Engineer: The target is a MobA-like NTP transferase domain-containing protein from Chloroflexota.

Target sequence: MDCIITAGGIPGPDDPLYEYAQGKPKALIDMNGRTMLERVVDAFQHAQSVDDIVIVGLGDDMGMQFQRPVHHLPDHGSLLGNVLAGVRWLREQKGDVGYVLLSSADVPTLTGEIIDDFVARCQPLDKAVYYNFVTKEAMERRFPHSNRTYVKLKGVQIAGGDVVLADSVLADSHQELWEQLTNARKHAWKLAKTVGLWPMLKLLFRQLSIEDIENLFLRVVGRPAKIILNPHAEIAMDADKPHQVDLLREDLQQREQAKN

Starting minibinder: SEEKKKKLKEISMFALGLLAFMDDDPDSKEIVEILMDEEIKDKIVKHLTKDEKKELFRLAREYENADDKKEAKRILRRMLKIYRDVKERIT

In silico complex, binder last:
Amino acid sequence: MDCIITAGGIPGPDDPLYEYAQGKPKALIDMNGRTMLERVVDAFQHAQSVDDIVIVGLGDDMGMQFQRPVHHLPDHGSLLGNVLAGVRWLREQKGDVGYVLLSSADVPTLTGEIIDDFVARCQPLDKAVYYNFVTKEAMERRFPHSNRTYVKLKGVQIAGGDVVLADSVLADSHQELWEQLTNARKHAWKLAKTVGLWPMLKLLFRQLSIEDIENLFLRVVGRPAKIILNPHAEIAMDADKPHQVDLLREDLQQREQAKN
Amino acid sequence: SEEKKKKLKEISMFALGLLAFMDDDPDSKEIVEILMDEEIKDKIVKHLTKDEKKELFRLAREYENADDKKEAKRILRRMLKIYRDVKERIT
């Protein structure tokens, strides 16, 4: 299965990581001798489920080194644009791509074993999109005092994971929908009518369920989604604040000391 | 703002349509901001009266039956008035 990793973005003065990035892309912030992006790519290269890797957002390897070759694409202006560019490049090389893994570069403690476990949890592949939620309890057990934020759903608090498994056909068969989301004024009323106000009220009153979110995806996109309750906090522990970078550096240091 | 973008990213992989719906309408944008701030949300829910909860649910049913954009915006403004009234009571 091929993987697209999005790595665009330079923290501006209003970003909490502005001082850590020093004018460079966030993905190049040091995580104990390897960049944040190198840590994420290392995980995908150690996963047995993963074939080719495309990095979208930097345009070249920026002096990074990997165990196996990766392909680089420049920034395409948005998260959605970067994902679509990655899918298109893979198709130009390989033809039918099937399902792809999508990931940010923001989860430096991710491992190949966690990626393979996620892929296994998605079987059989009968949905268009597989997304990860990690409960607050699992996050806090693994990364106490992380200052991670959570969304309060019916009977559970969750953090969204940074790794997604998706049918690449969505890039083609739903391109009009994706363009509407970026150019939406003409059709915004129809989309708003489809969504309705019930999901917003359910969210407000802590009554929105995971099933409700899956049903909303089906109504909007016309293809089914599955949300995986993933026990591995690493898939959702992203580095957005200085404290989180420091905490994840400490975790990586302890991991490397245990191997030695 | 980055915290709000983060929360939107977590929900809005599946709710991008909702964000596109609310992008240019100031009243709709304020509703989204309330829904994304867990602290304000908790305070609003705690201080909603029974009548205000009933009105919110009635407005959601009315929105389902709205036939045009103008009627839908009127309903959203009435929901926002309820949120603002509660917010004034807790500040």

Analyst: All structures and changes in binding here are predictions, not measurements.

Engineer: With the starting binder as the template, does swapping I to M at position 31 and F to M at position 57 improve or worsen binding?

Analyst: It greatly worsens predicted binding. The binder's F57, in helix 5, rests against target W198, L201 and F205, while its I31 only grazes target M200. The variant has no reliable pose, but losing an aromatic ring from that hydrophobic patch is a plausible cause.

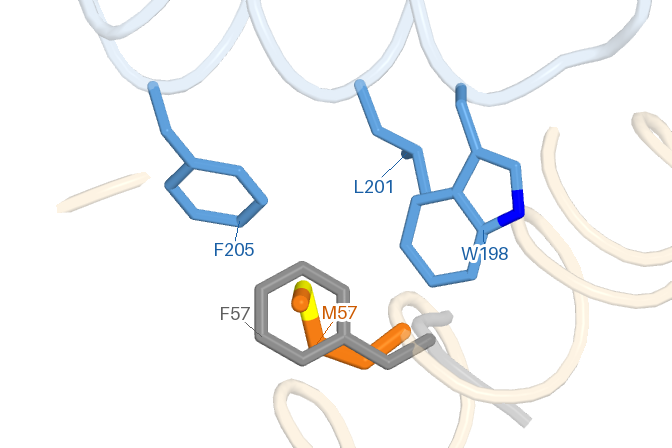
F to M at position 57, overlaid on the template's pose near W198, L201 and F205, with the old side chain gray, the new one orange and target residues blue. The close-ups each come from a single predicted structure, whose polar contacts are dashed; the text counts only contacts that most of the models share.

Engineer: What would you expect from E to N at position 38 and K to E at position 41?

Analyst: Expect much weaker binding. In helix 4, the binder's E38 forms a salt bridge with target R206, and its K41 touches target L204. Removing the positive charge near R206 looks helpful, yet the design cannot be placed confidently. Losing E38 may outweigh any benefit.

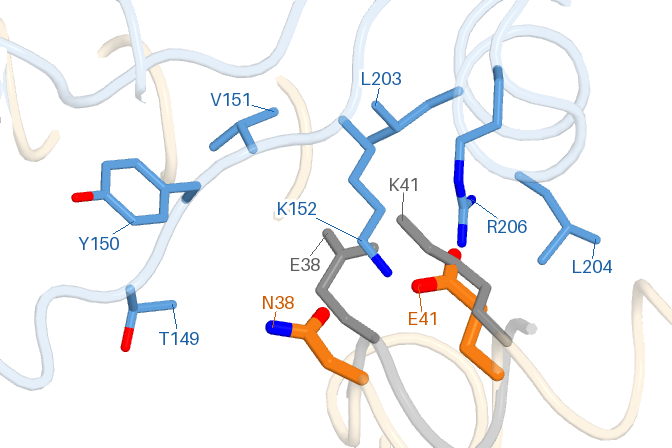
E to N at position 38 and K to E at position 41, near target K152, L204 and R206.

Engineer: Is binding better after E to L at position 10, L to M at position 56 and Y to E at position 63?

Analyst: No, it is predicted to be far worse, with no dependable pose. Leucine cannot keep binder E10's salt bridge to target R148, and glutamate puts a charge where binder Y63 meets target G196 and L197. Either could hurt, as could changing binder L56 beside target F205.

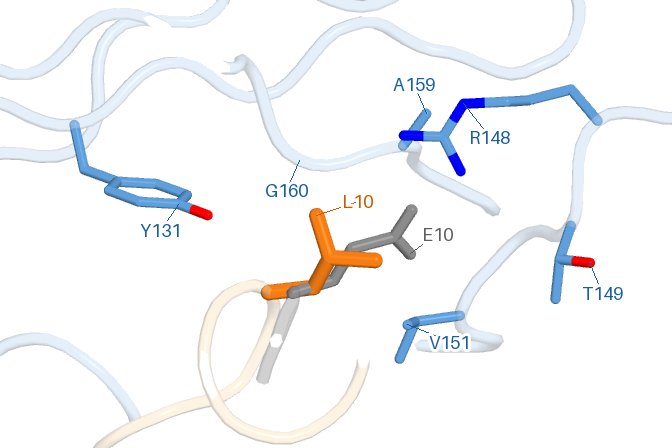
E to L at position 10, near target R148 and G160.

Engineer: Does binding go down with L to W at position 18, D to F at position 68 and M to L at position 79?

Analyst: No, it stays level in the prediction. Despite its size, the binder's W18 only brushes target A192, V195 and G196, and its F68 finds no lasting partner. Position 79 trades target L197 and L201 for M200, so the design seems to add little packing.

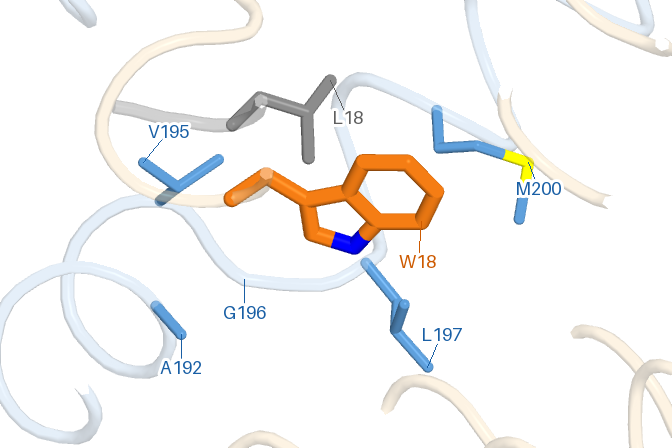
L to W at position 18, near target A192, V195 and G196.

Engineer: Is I to L at position 11, with L to V at position 16 and L to F at position 18, an upgrade on the template?

Analyst: No, it is a predicted sideways move. The binder's F18 settles against target A192, V195, L197 and M200, and its V16 keeps the contact with target L181. However, position 11 loses its packing against target V151, so gains and losses may cancel.

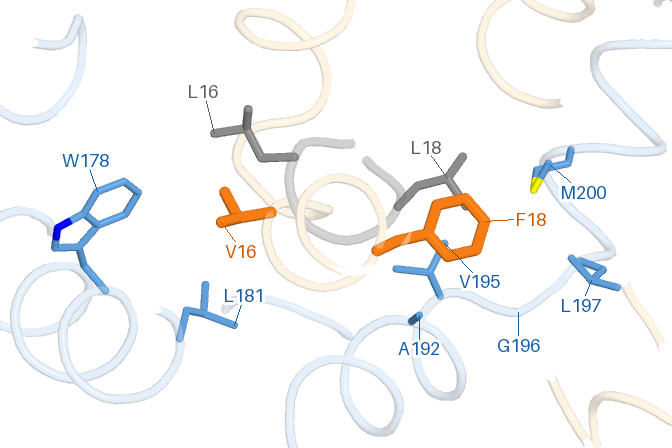
L to F at position 18 and L to V at position 16, near target L181, A192, V195 and M200.

Engineer: Do E to D at position 3, E to D at position 10 and M to P at position 13 improve or worsen binding?

Analyst: They improve predicted binding, and this design becomes the template. The binder's shorter D10 keeps the salt bridge to target R148 and adds a backbone hydrogen bond with target G160. Its loop residue P13 meets target Y131, where methionine had no stable contact. These gains seem to outweigh position 3 losing its bridge to target K241.

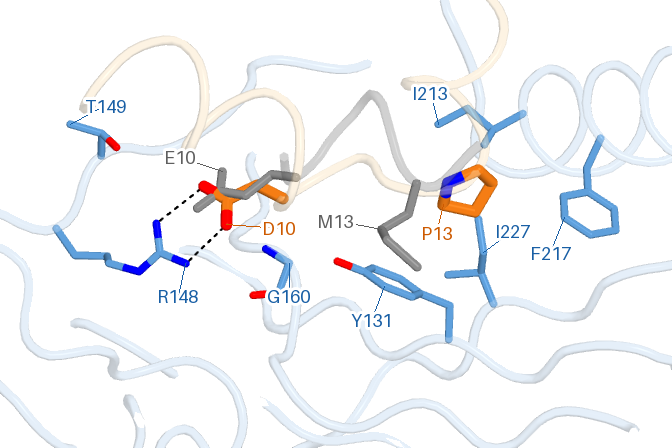
E to D at position 10 and M to P at position 13, near target Y131, R148 and G160.

Engineer: What should I expect from E to K at position 2 and D to L at position 67?

Analyst: Expect roughly unchanged binding. The binder's K2 turns a like-charge approach to target D15 into a salt bridge, while position 67 still just skims target W189. The new bridge may gain little because water competes for both charges.

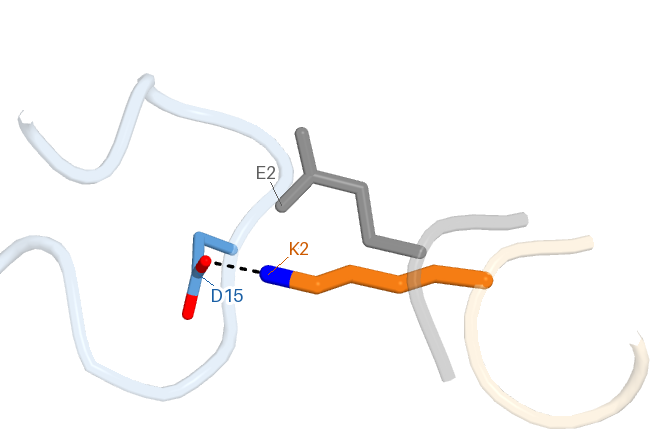
E to K at position 2, near target D15.

Engineer: Is binding better after F to V at position 57 and A to G at position 60?

Analyst: No, it is computed to be far worse, and the pose is uncertain. Both swaps trim binder side chains that lie against target W198. That probably leaves the patch poorly covered, and glycine may also loosen helix 5.

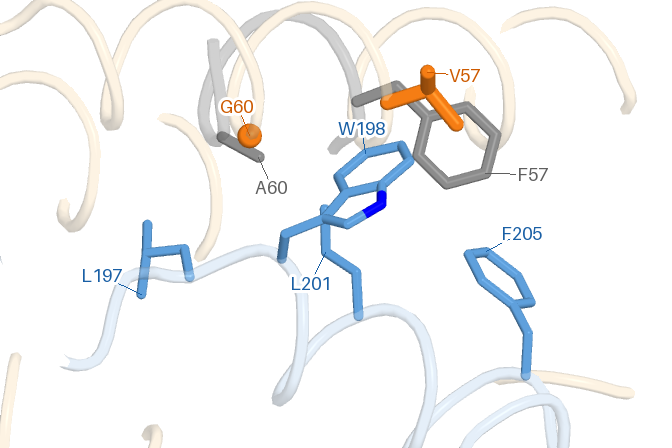
F to V at position 57 and A to G at position 60, near target W198, L201 and F205.

Engineer: Does binding drop with D to T at position 3 and E to K at position 38?

Analyst: Yes, predicted binding drops sharply, leaving no trustworthy pose. The binder's D3 hardly reaches target K241, but its E38 bridges to target R206 and hydrogen-bonds to the backbone of target K152. A lysine between those basic residues is the likelier problem.

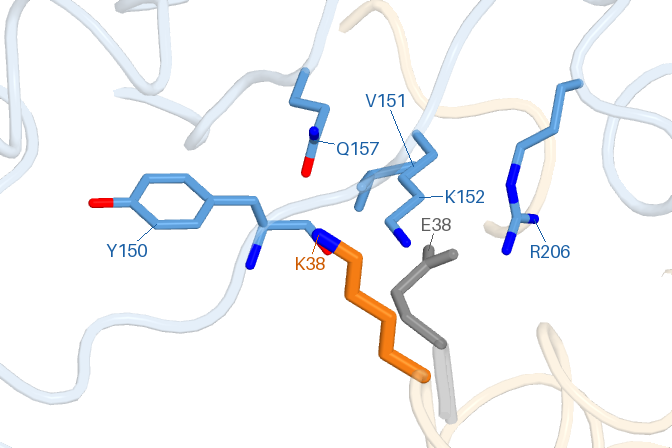
E to K at position 38, overlaid on the template's pose near target K152 and R206.

Engineer: Is D to Q at position 24 with K to E at position 69 an upgrade?

Analyst: Yes, it is a predicted upgrade and the new template. Binder position 24 gives up a salt bridge with target R185 to lie against target W189, which position 69 still contacts. Elsewhere, binder K9 gains a bridge to target D238. Glutamate may suit the basic residues near W189, though neither swap is assessed alone.

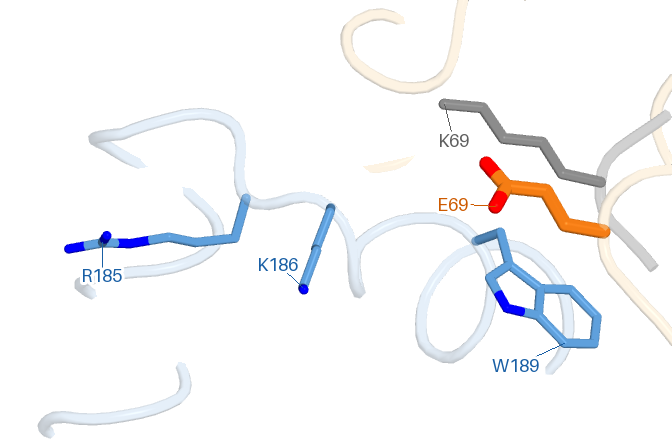
K to E at position 69, near target R185, K186 and W189.

Engineer: Do A to F at position 20, M to P at position 36 and A to F at position 60 help or hurt?

Analyst: They hurt predicted binding badly, and no clear pose emerges. The binder's A20 and A60 sit against target L191 and W198 respectively, perhaps leaving no room for rings. Its M36 has no regular target contact, but proline could disrupt helix 3.

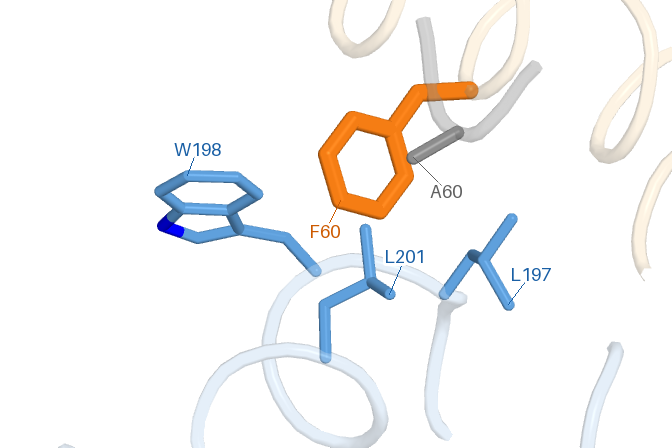
A to F at position 60, near target L197, W198 and L201.

Engineer: What would you expect from L to F at position 35 and F to Y at position 57?

Analyst: Expect weaker binding. The binder's F35 keeps leucine's contacts with target M200 and L204, while its Y57 holds target W198 and F205 but loses L201. The added hydroxyl may fit poorly in this nonpolar patch.

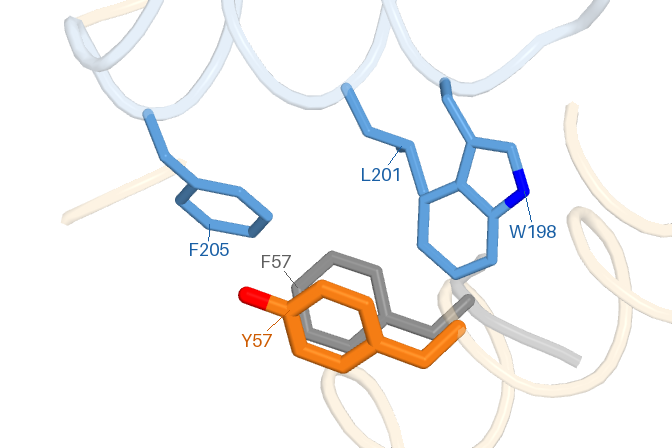
F to Y at position 57, near target W198, L201 and F205.

Engineer: Is binding better after K to L at position 9 and D to R at position 42?

Analyst: No, it is modelled as about the same. Binder position 9 keeps its backbone hydrogen bond to target Y131 but loses bridges to D162 and D238. Position 42 loses its bridges to target K152 and R206. The contacts don't explain why this costs so little.

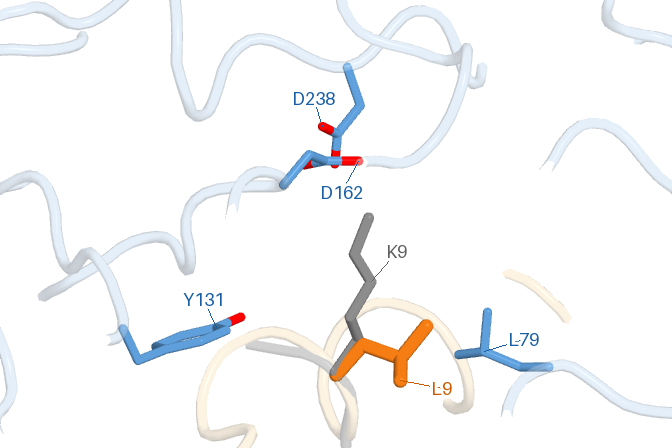
K to L at position 9, near target Y131, D162 and D238.

Engineer: Does binding go down after K to E at position 9, D to M at position 10 and L to D at position 16?

Analyst: Yes, predicted binding goes down. The binder's E9 loses the bonds to target Y131, D162 and D238, and its M10 loses those to target R148 and G160. Its D16 gives up packing with target W178, L181 and F217, a surface unlikely to welcome a charge.

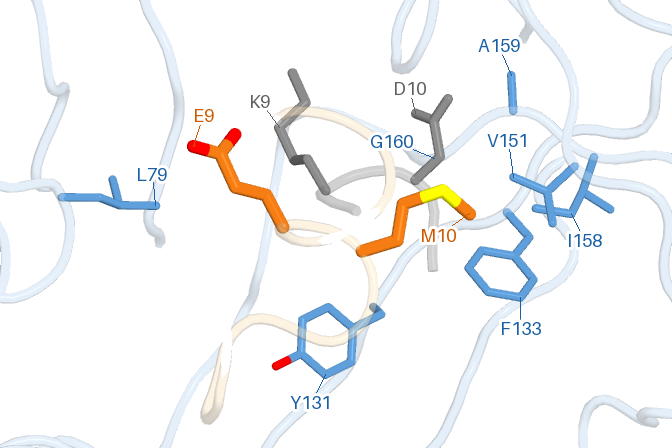
D to M at position 10 and K to E at position 9, near target L79, Y131 and G160.

Engineer: Is S to Y at position 28 with K to S at position 41 an upgrade?

Analyst: Yes, a computed upgrade, and it becomes the template. The binder's Y28 reaches target A192 and M200, where serine had no consistent contact. Its S41 trades packing against target L204 for a hydrogen bond to R206, removing a positive charge near that arginine. The pose also shifts, so the benefit may extend beyond these two sites.

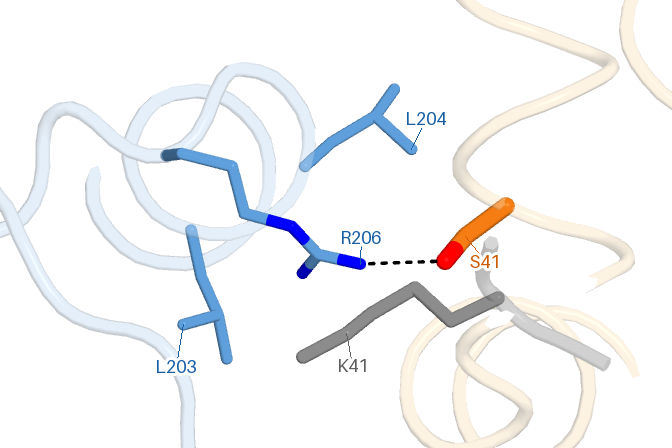
K to S at position 41, near target L204 and R206.

Engineer: Do Q to S at position 24, L to Y at position 35 and Y to I at position 63 improve or worsen binding?

Analyst: They worsen it greatly in the prediction. The binder's S24 loses glutamine's hydrogen bond to the backbone of target R185. Its I63 retains target L197 but loses A192, K193 and G196. Its Y35 adds target L201 to M200 and L204, apparently without compensating.

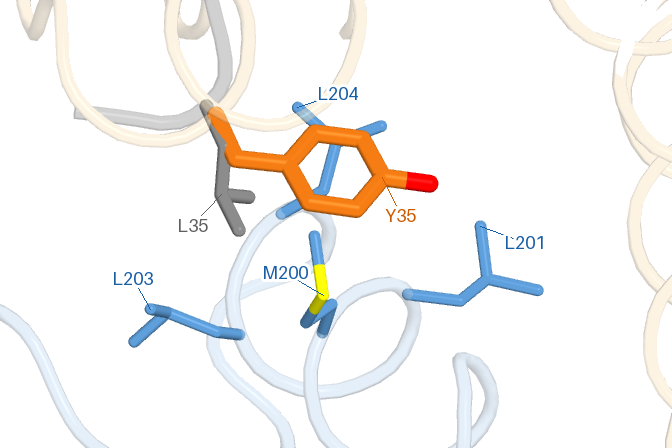
L to Y at position 35, near target M200, L201 and L204.

Engineer: What would you expect from G to L at position 17, E to K at position 38 and E to S at position 64?

Analyst: Expect much weaker binding. The binder's L17 gains packing with target L181, but its K38 replaces a salt bridge to target K152 with likely repulsion. Its S64 also loses hydrogen bonds to target K193 and W198.

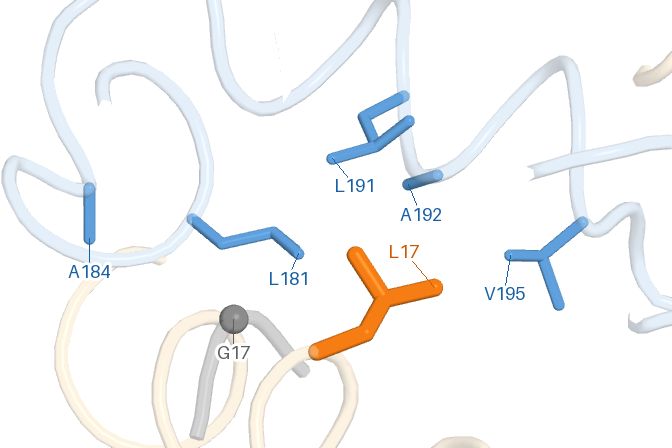
G to L at position 17, near target L181, A184 and L191.

Engineer: Which design comes out best overall?

Analyst: The current template, which is predicted to bind far better than the start. It carries E to D at positions 3 and 10, M to P at position 13, D to Q at position 24, S to Y at position 28, K to S at position 41 and K to E at position 69.

Final sequence: SEDKKKKLKDISPFALGLLAFMDQDPDYKEIVEILMDEEISDKIVKHLTKDEKKELFRLAREYENADDEKEAKRILRRMLKIYRDVKERIT

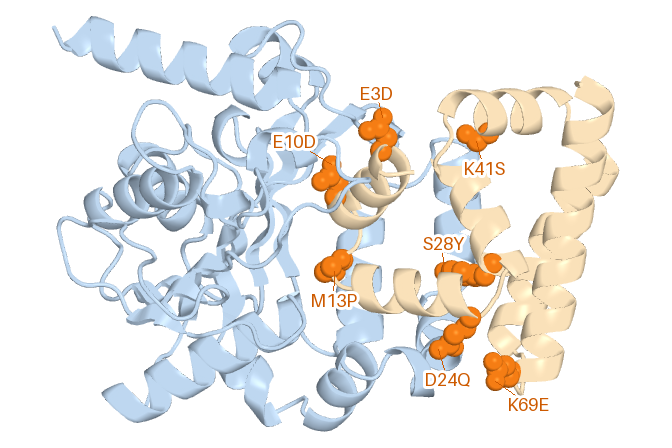
The final complex, with the target pale blue, the binder pale orange and side chains that differ from the start as orange spheres.

Engineer: What does this target want from a binder?

Analyst: The predictions favor hydrophobic cover over the target's stretch from W189 to F205, supplied by binder F21, Y28, L35, F57 and Y63, with a small alanine at position 60. Around that core, they favor an aspartate at position 10 for target R148 and G160, a glutamate at 38 for target K152, and neutral hydrogen-bonding side chains at 24 and 41. Proline at 13 adds loop packing.

The swaps come in groups, so individual effects remain inferences. Still, the predictions argue against replacing binder F57 or Y63, resizing A60, putting a charge at 16, or removing the acids at 10 and 38, particularly with a lysine at 38 facing the target's basic residues.